# Design review: a minibinder against a DUF559 domain-containing protein

The starting design is a helical, 65-residue minibinder that sets helices 3 and 4 against an arginine-rich face of its target, a DUF559 domain-containing protein from Alphaproteobacteria. All structures and changes in binding described here come from computer prediction, not from laboratory measurement.

Target sequence: MRAPVLTQKRARSLRRAMTPPEAALWLRLRARKPGRSTFRRQHAVGPYILDFYCAALRLAVEIDGSTHLSEDAAAHDARRTAWLNAQGIEVIRIPAVDVLRDADTAAEYIWQVAAARLASRAQIP

Starting binder: PNYFPALIRAVKSPALRRSIRRFLREYGRSASNQRAMREVYEEYRRGEIHEYTIEQEIEDLELEQ

Backbone model:
Amino acid sequence: MRAPVLTQKRARSLRRAMTPPEAALWLRLRARKPGRSTFRRQHAVGPYILDFYCAALRLAVEIDGSTHLSEDAAAHDARRTAWLNAQGIEVIRIPAVDVLRDADTAAEYIWQVAAARLASRAQIP
Amino acid sequence: PNYFPALIRAVKSPALRRSIRRFLREYGRSASNQRAMREVYEEYRRGEIHEYTIEQEIEDLELEQ
């Protein structure tokens, strides 16, 4: 019978493979530090799968690989964002090139937004 | 507090229960993993995540050990 570790690796390999900017950002977001909320990847919500999602903060992070969008693609992105916002989910979109250039700065920006959102939610008990 | 037993009782999928028990057996003494399970349990109980999310978290935690 297959070992549990091998079975787990096979299940993971069947998930959507991460692109290079996704992998770089995941490594930094996934670092577990006291006081930071947890991000998870490939999170499904309604009809959408989010690149990264922090459920505690309802904060999504999307890596945008497109530098030129058709009107149809731009409209779809707007509907997606509007739907997510209606669920109370804030969306950060970061260009893939910016992540590839400096993933540390991209992650720090995300954590700044996360910290602000945490402080705001703590004031609404 | 140890949130592994509470999470095991709360989830419905037998396969997921087995995965959580296996993870507890191998890695449950880690303070980091105990904090992760507390977060998972609290989010699940509040309806913020689903069982598939828990399955994915266990898989990711195992890869990170």
């Amino acid at each position: 019978m297959r070992a549990p570790v091998l079975t787990q690796k096979r299940a993971r390999s069947l998930r959507r493979a991460m692109t290079p900017p996704e992998a770089a950002l995941w490594l930094r977001l996934r670092a577990r530090k006291p006081g930071r909320s947890t991000f998870r990847r490939q999170h499904a919500v309604g009809p959408y799968i989010l690149d990264f999602y922090c459920a505690a903060l309802r904060l999504a992070v999307e890596i945008d690989g497109s530098t030129h969008l058709s009107e149809d693609a731009a409209a779809h992105d707007a509907r997606r964002t509007a739907w997510l916002n209606a669920q109370g989910i804030e969306v950060i979109r970061i260009p893939a090139v910016d992540v590839l250039r400096d993933a540390d700065t991209a992650a720090e920006y995300i954590w700044q937004v996360a910290a602000a959102r945490l402080a705001s939610r703590a004031q609404i008990p | 507090p140890n949130y592994f037993p509470a999470l095991i009782r709360a989830v419905k999928s037998p396969a997921l229960r087995r995965s959580i028990r296996r993870f507890l057996r191998e890695y449950g003494r880690s303070a980091s993993n105990q904090r992760a399970m507390r977060e998972v349990y609290e989010e699940y109980r509040r309806g913020e995540i689903h069982e598939y999310t828990i399955e994915q978290e266990i898989e990711d935690l195992e890869l990170e050990q």

From helix 3, binder E39 hydrogen-bonds to target T38, while binder E43 forms a salt bridge with target R40 and rests against A55. Along helix 4, binder E57, E59, D60 and E64 pair with target arginines drawn from R15, R30, R32, R40 and R41. Binder Y52, T53 and Q56 lie against target A44, R40 and R15, respectively.

Substitutions always refer to the binder. Each trial is built on and compared with the baseline, the best design so far.

## Trial 1: V40I/H50S/Q56D

V40 in helix 3 grazes target R40, loop residue H50 has no stable partner, and Q56 in helix 4 leans on target R15. The variant ranks far worse. The calculation cannot place it reliably on the target, and no single substitution can be blamed.

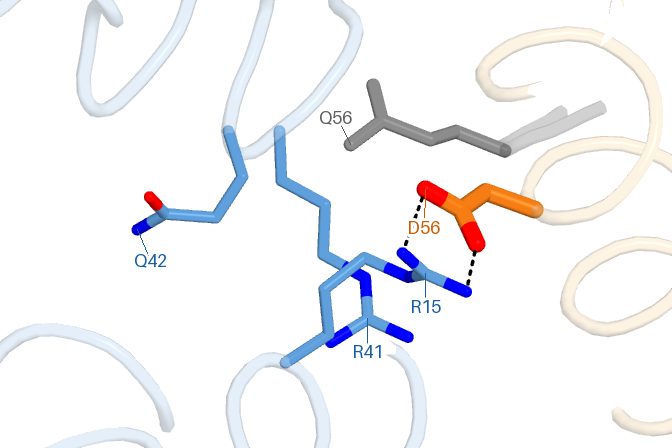
Q56D near target R15, R41 and Q42, with the old side chain gray, the new one orange and target residues blue. The close-ups each come from a single predicted structure, whose polar contacts are dashed; the text follows the consensus of the predictions, so the two can differ.

## Trial 2: L24E/Q56D/E57D

L24 in helix 2 has no lasting target contact, Q56 meets target R15, and E57 forms salt bridges with target R30, R32 and R40. Predicted affinity drops sharply, and no dependable binding geometry emerges. Charging a leucine might disturb the binder's own packing, but that effect is not isolated.

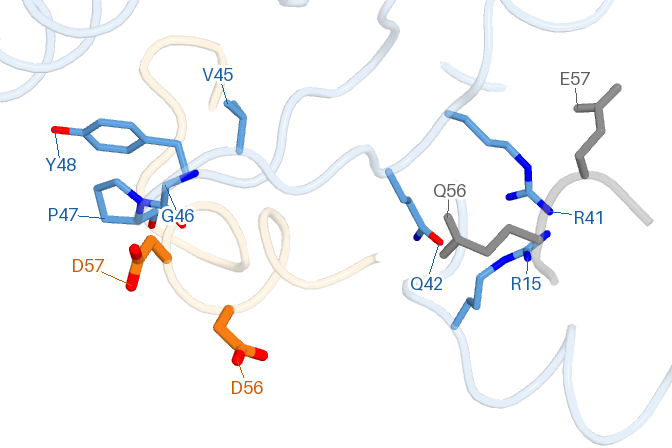
E57D and Q56D laid onto the earlier design's pose, near target R15, R41, Q42 and V45 through Y48.

## Trial 3: S32D/A36W

Both positions are in helix 3, where S32 makes no consistent contact and A36 just brushes target R32. The calculation strongly disfavors the pair. With the complex uncertain, crowding by the large tryptophan is only a possible cause.

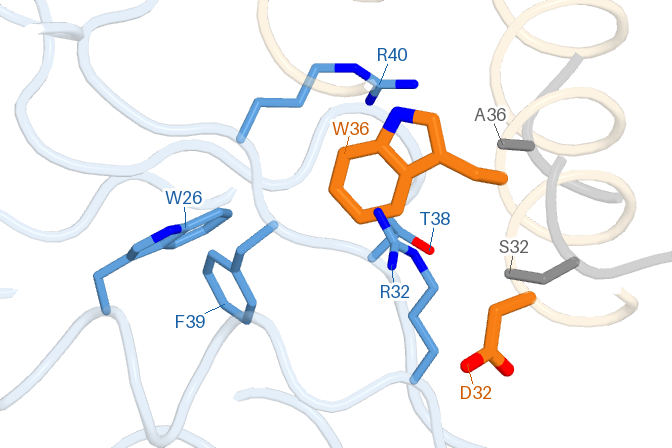
A36W and S32D with target W26, R32, T38, F39 and R40.

## Trial 4: Y52V/Q56D/E62T

In helix 4, Y52 rests on target A44 and hydrogen-bonds to its backbone, Q56 touches target R15, and E62 has no regular partner. This design ranks lower than the baseline.

V52 now lies against target Q8 and R12. D56 forms salt bridges with target R12 and R15 and a hydrogen bond from its backbone to R15, while T62 stays unengaged. The new charge pairs may fail to compensate for the tyrosine's hold on target A44, which valine lacks the reach and hydroxyl to reproduce.

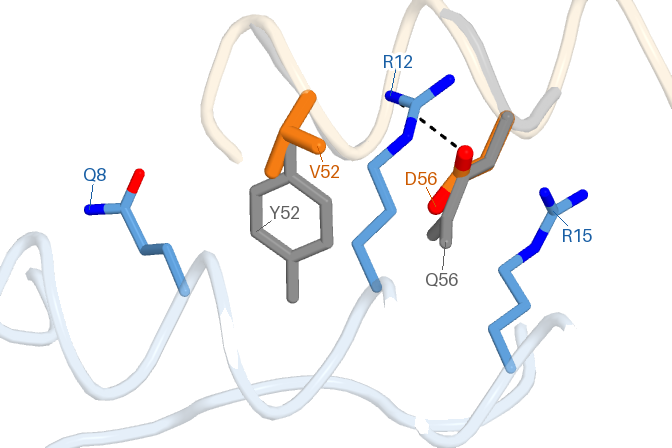
Y52V and Q56D near target Q8, R12 and R15, with the old binder laid onto the new pose.

## Trial 5: E48D/D60R/L63F

Loop residue E48 skims target H43 and A55. In helix 4, D60 pairs with target R41 and L63 has no stable contact. The combination ranks much worse and yields no trustworthy complex. Repulsion is a plausible cause, since D60R puts a positive charge where an acid faces arginine.

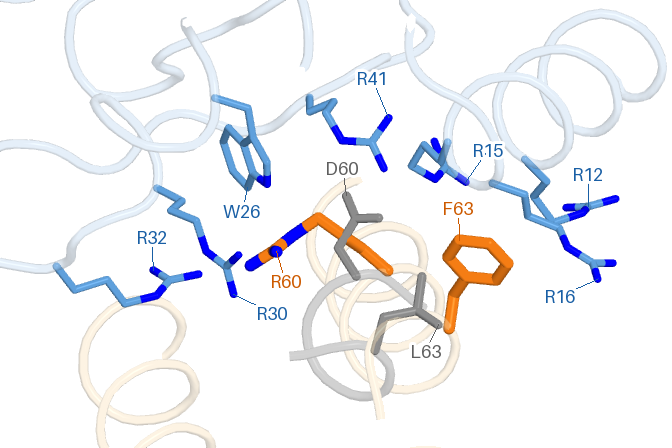
D60R and L63F with target R12, R15, R16, W26, R30, R32 and R41.

## Trial 6: T53D/E57D/L63M

Along helix 4, T53 sits against target R40, E57 bridges target R30, R32 and R40, and L63 is unengaged. Predicted affinity decreases greatly. The binder's placement is too uncertain to show why, but adding acid near an arginine is evidently not enough here.

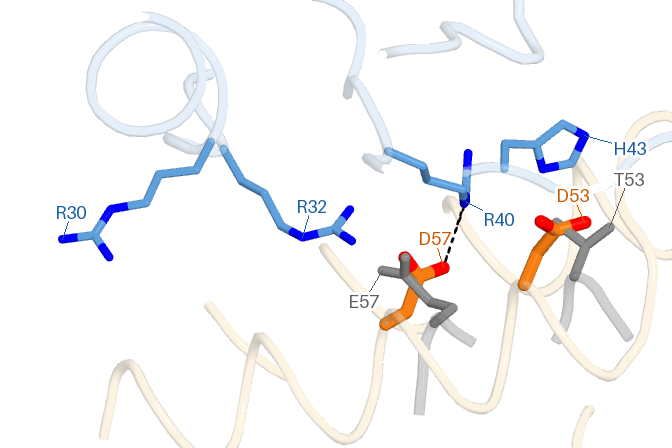
E57D and T53D with target R30, R32, R40 and H43.

## Trial 7: H50D/L63M

Neither H50 in the loop nor L63 in helix 4 holds a steady contact with the target. Replacing them gives a far lower rank.

D50 only grazes target M1 and R2, as M63 does target R15 and R41. Elsewhere, binder A36 settles on target R32, and binder T53 and Q56 engage target H43. These added contacts do not explain the decline.

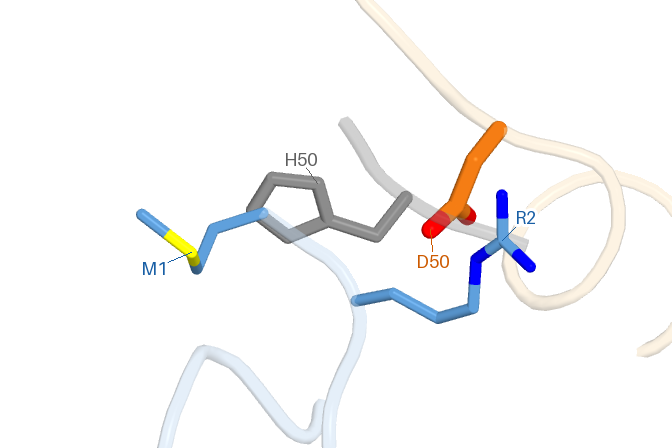
H50D beside target M1 and R2.

## Trial 8: E39S/D60R/L61I

E39 hydrogen-bonds to target T38, D60 pairs with target R41, and L61 in helix 4 lightly touches target R30 and R32. The variant is heavily disfavored by the calculation, which finds no reliable arrangement. As in trial 5, reversing the charge at binder position 60 is a suspect, though binder E39 is removed too.

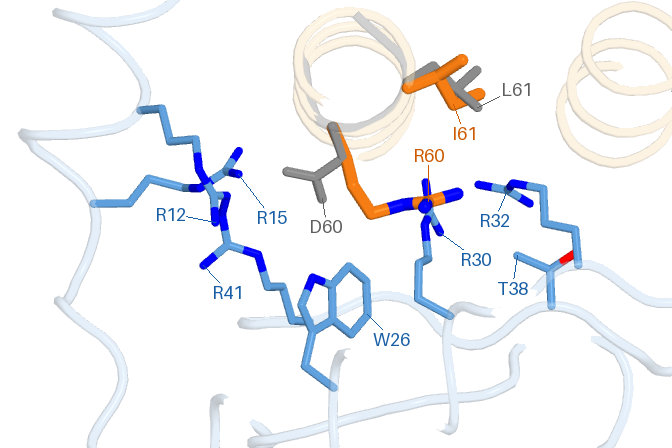
D60R and L61I laid onto the earlier design's pose, near target R12, R15, W26, R30, R32, T38 and R41.

## Trial 9: E48D/Q56D/E57D

E48 skims target H43 and A55, Q56 leans on target R15, and E57 reaches target R30, R32 and R40. Predicted affinity increases greatly, and this design becomes the baseline.

The binder shifts on the target. D56 pairs with target R12 and R15 and hydrogen-bonds to R15 through its backbone, D57 lies against target R40 in a salt bridge, and D48 merely brushes target R58. Binder I49 now meets target R40, binder H50 hydrogen-bonds to the backbone of target R2, and binder Y52 rests on R2.

The shorter side chains may permit a seating that brings the loop into play. Trial 2 shares Q56D/E57D, so the pair depends on context: L24E may be harmful, E48D helpful, or both.

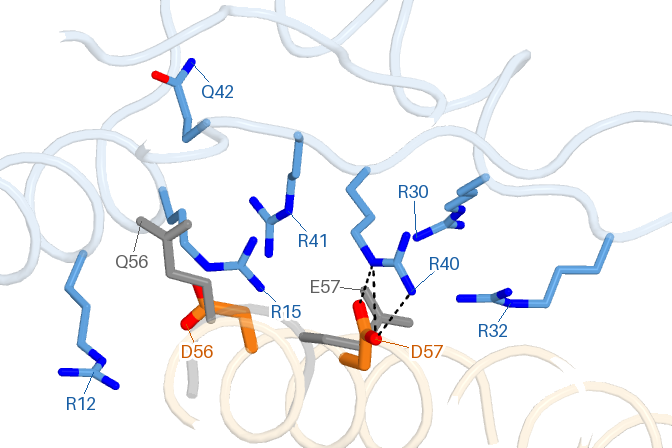
E57D and Q56D with target R12, R15, R30, R32, R40, R41 and Q42.

## Trial 10: A6L/V40I

A6 in helix 1 has no persistent target contact, and V40 barely reaches target R40. The pair ranks higher and is carried forward.

I40 packs against target R32, while L6 remains out of contact. The extra methyl group may cover the arginine's hydrocarbon stem, although A6L could contribute through the fold. V40I also appears in trial 1, so it does not guarantee a gain.

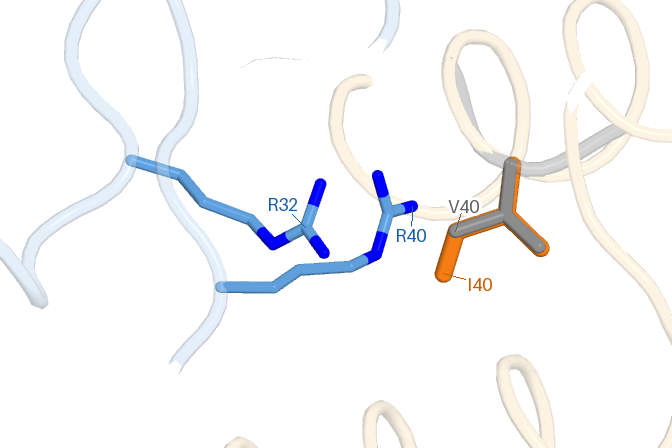
V40I with target R32 and R40.

## Trial 11: H50D/D57E

H50 now lies against target R2 and bonds to its backbone, and D57 forms salt bridges with target R32 and R40. This variant ranks far lower, with no credible binding mode. Glutamate may be too long for the shifted interface, and H50D accompanies a large loss for the second time.

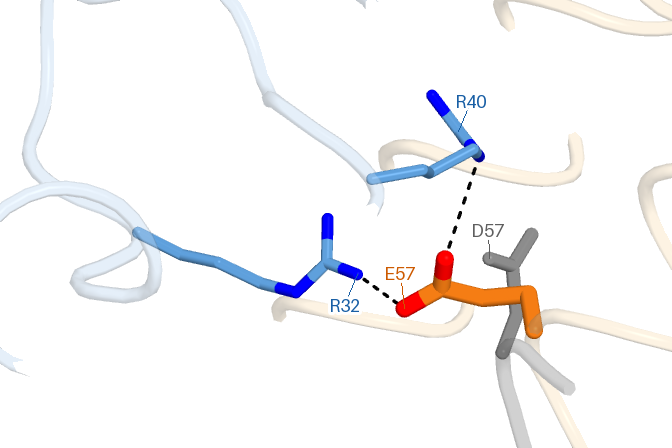
D57E with target R32 and R40.

## Trial 12: R35F/H50Y/D56N

R35 in helix 3 touches target P34, H50 holds target R2, and D56 engages target R15 through packing, a salt bridge and its own backbone. The calculation favors this set, making it the new baseline.

F35 spreads across target R32, K33 and P34. Y50 lies against target M1 and R2 and hydrogen-bonds to their backbones. N56 gives up the salt bridge but keeps the other contacts with target R15, and binder Y52 moves from target R2 to A44. Broader aromatic packing and one less positive charge at position 35 plausibly outweigh the lost charge pair, though the credit cannot be divided.

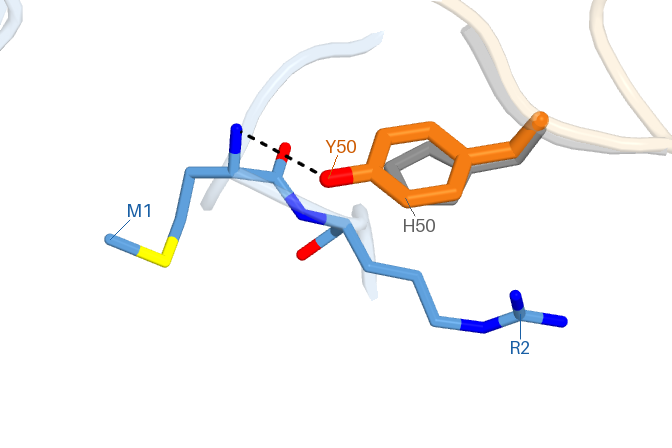
H50Y beside target M1 and R2.

## Trial 13: E39W/Y52S/E64Q

E39 pairs with target R32 and bonds to T38. Y52 bonds to the backbones of target A3 and A44 and also touches Q8, while E64 rests on target R30. Predicted affinity falls steeply, leaving no well-defined complex. Losing both an engaged acid and the tyrosine ring probably removes too much support.

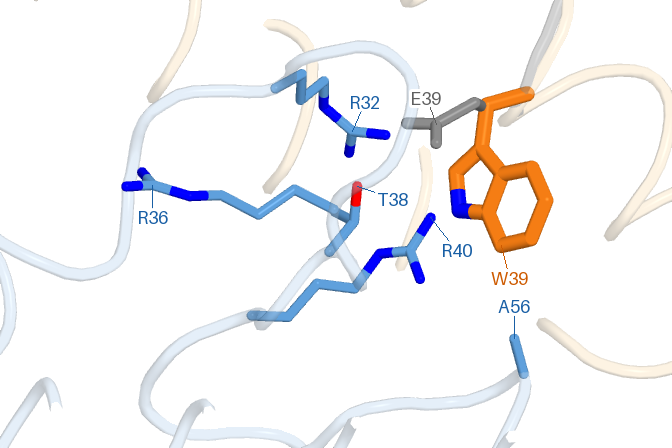
E39W laid onto the earlier design's pose, near target R32, R36, T38, R40 and A56.

## Trial 14: E39T/E59D/D60S

E39 engages target R32 and T38, E59 pairs with target R15, and D60 bridges target R15 and R41 while touching W26. The design ranks much worse.

T39 merely rests on target T38, D59 grazes target R12, and S60 hardly reaches target R15. Binder I40 leaves target R32, and binder Y52 leaves target A44. The likely cost is the vanished salt bridges, as the replacements are all shorter or neutral.

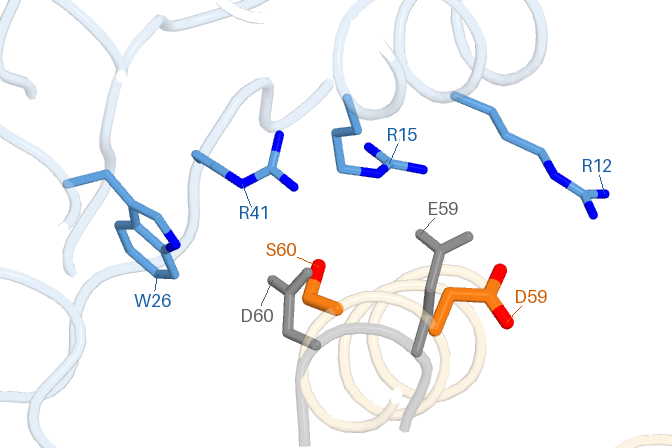
D60S and E59D with target R12, R15, W26 and R41.

## Trial 15: D57N/E64P

D57 pairs with target R32 and R40, and E64, near the end of helix 4, lies on target R30. The calculation strongly disfavors the change.

N57 hydrogen-bonds to target R40 but forms no salt bridge, and the P64 backbone bonds to target R30. The binder moves, gaining loop contacts with target R2, A3 and Q8 while pulling binder F35 off target R32, K33 and P34. Lost charge may drive the shift, though proline could also distort the helix end.

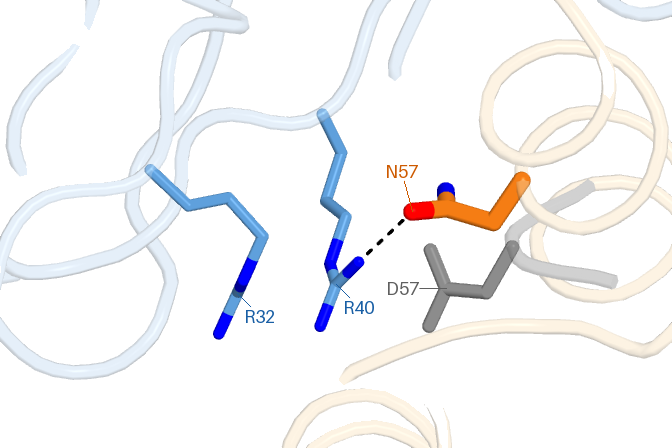
D57N with target R32 and R40.

## Trial 16: F35L/Y50V/E55Y

F35 covers target R32, K33 and P34, Y50 holds target M1 and R2, and E55 in helix 4 just brushes target R12. The result is a far lower rank and an unresolved placement. Smaller aliphatic side chains may be unable to replace the rings, but the added tyrosine could also interfere.

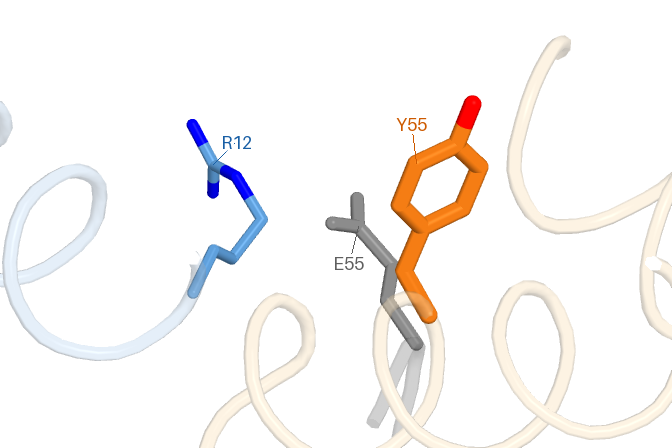
E55Y laid onto the earlier design's pose, beside target R12.

## Trial 17: E43A/Y52L/T53E

E43 forms a salt bridge with target R40, Y52 engages target A3, Q8 and A44, and T53 sits against target R40. Predicted affinity decreases markedly.

A43 scarcely touches target R40, E53 lies on target H43, and L52 meets target Q8 and R12, like the valine in trial 4. Binder E39 picks up target R40 but loses its hydrogen bond to T38, and binder Y50 loses its bond to target M1. Losing the E43 charge pair and the tyrosine's backbone bonds probably loosens the interface.

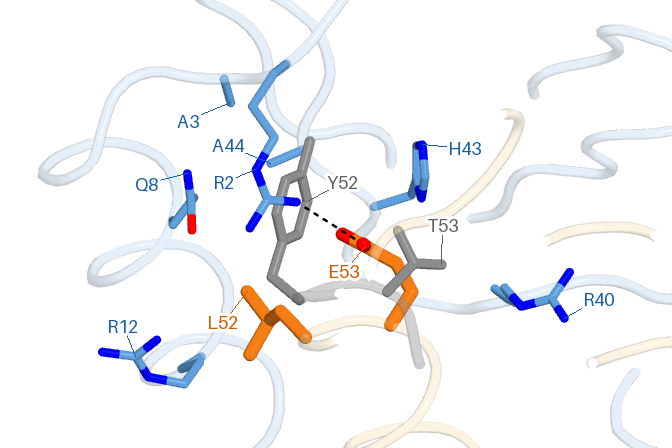
Y52L and T53E with target R2, A3, Q8, R12, R40, H43 and A44.

## The final design

The best design is that of trial 12, which carries A6L/R35F/V40I/E48D/H50Y/Q56N/E57D relative to the start. It ranks far better than the starting design, and its interface is predicted with confidence.

Final binder: PNYFPLLIRAVKSPALRRSIRRFLREYGRSASNQFAMREIYEEYRRGDIYEYTIENDIEDLELEQ

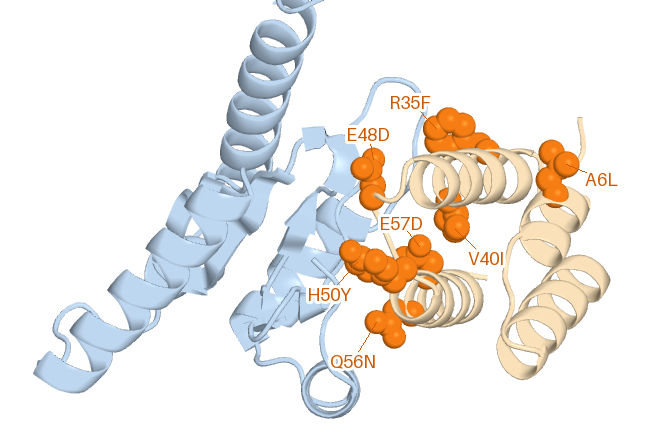
The final complex, with the target pale blue, the binder pale orange and side chains that differ from the start as orange spheres.

## What this target wants

The predictions favor acids placed to meet particular target arginines: binder E39 at target R32, E43 at R40, D57 at R32 and R40, E59 at R15, and D60 at R15 and R41. Length appears to matter, with aspartate at binder position 57 in the preferred pose. Binder position 56 can be neutral, since asparagine retains contact with target R15.

They also favor rings around those charge pairs. Binder F35 covers target R32 through P34, Y50 reaches the backbone of target M1 and R2, and Y52 reaches that of target A3 and A44. Further packing comes from binder I40 on target R32, binder I49 and T53 on target R40, and binder E64 on target R30.

The calculations disfavor designs that neutralize or reverse the paired acids, shrink the aromatic residues, or put aspartate at binder position 50 or an acid at 53. Every trial combines substitutions, so these preferences are inferred from groups of changes.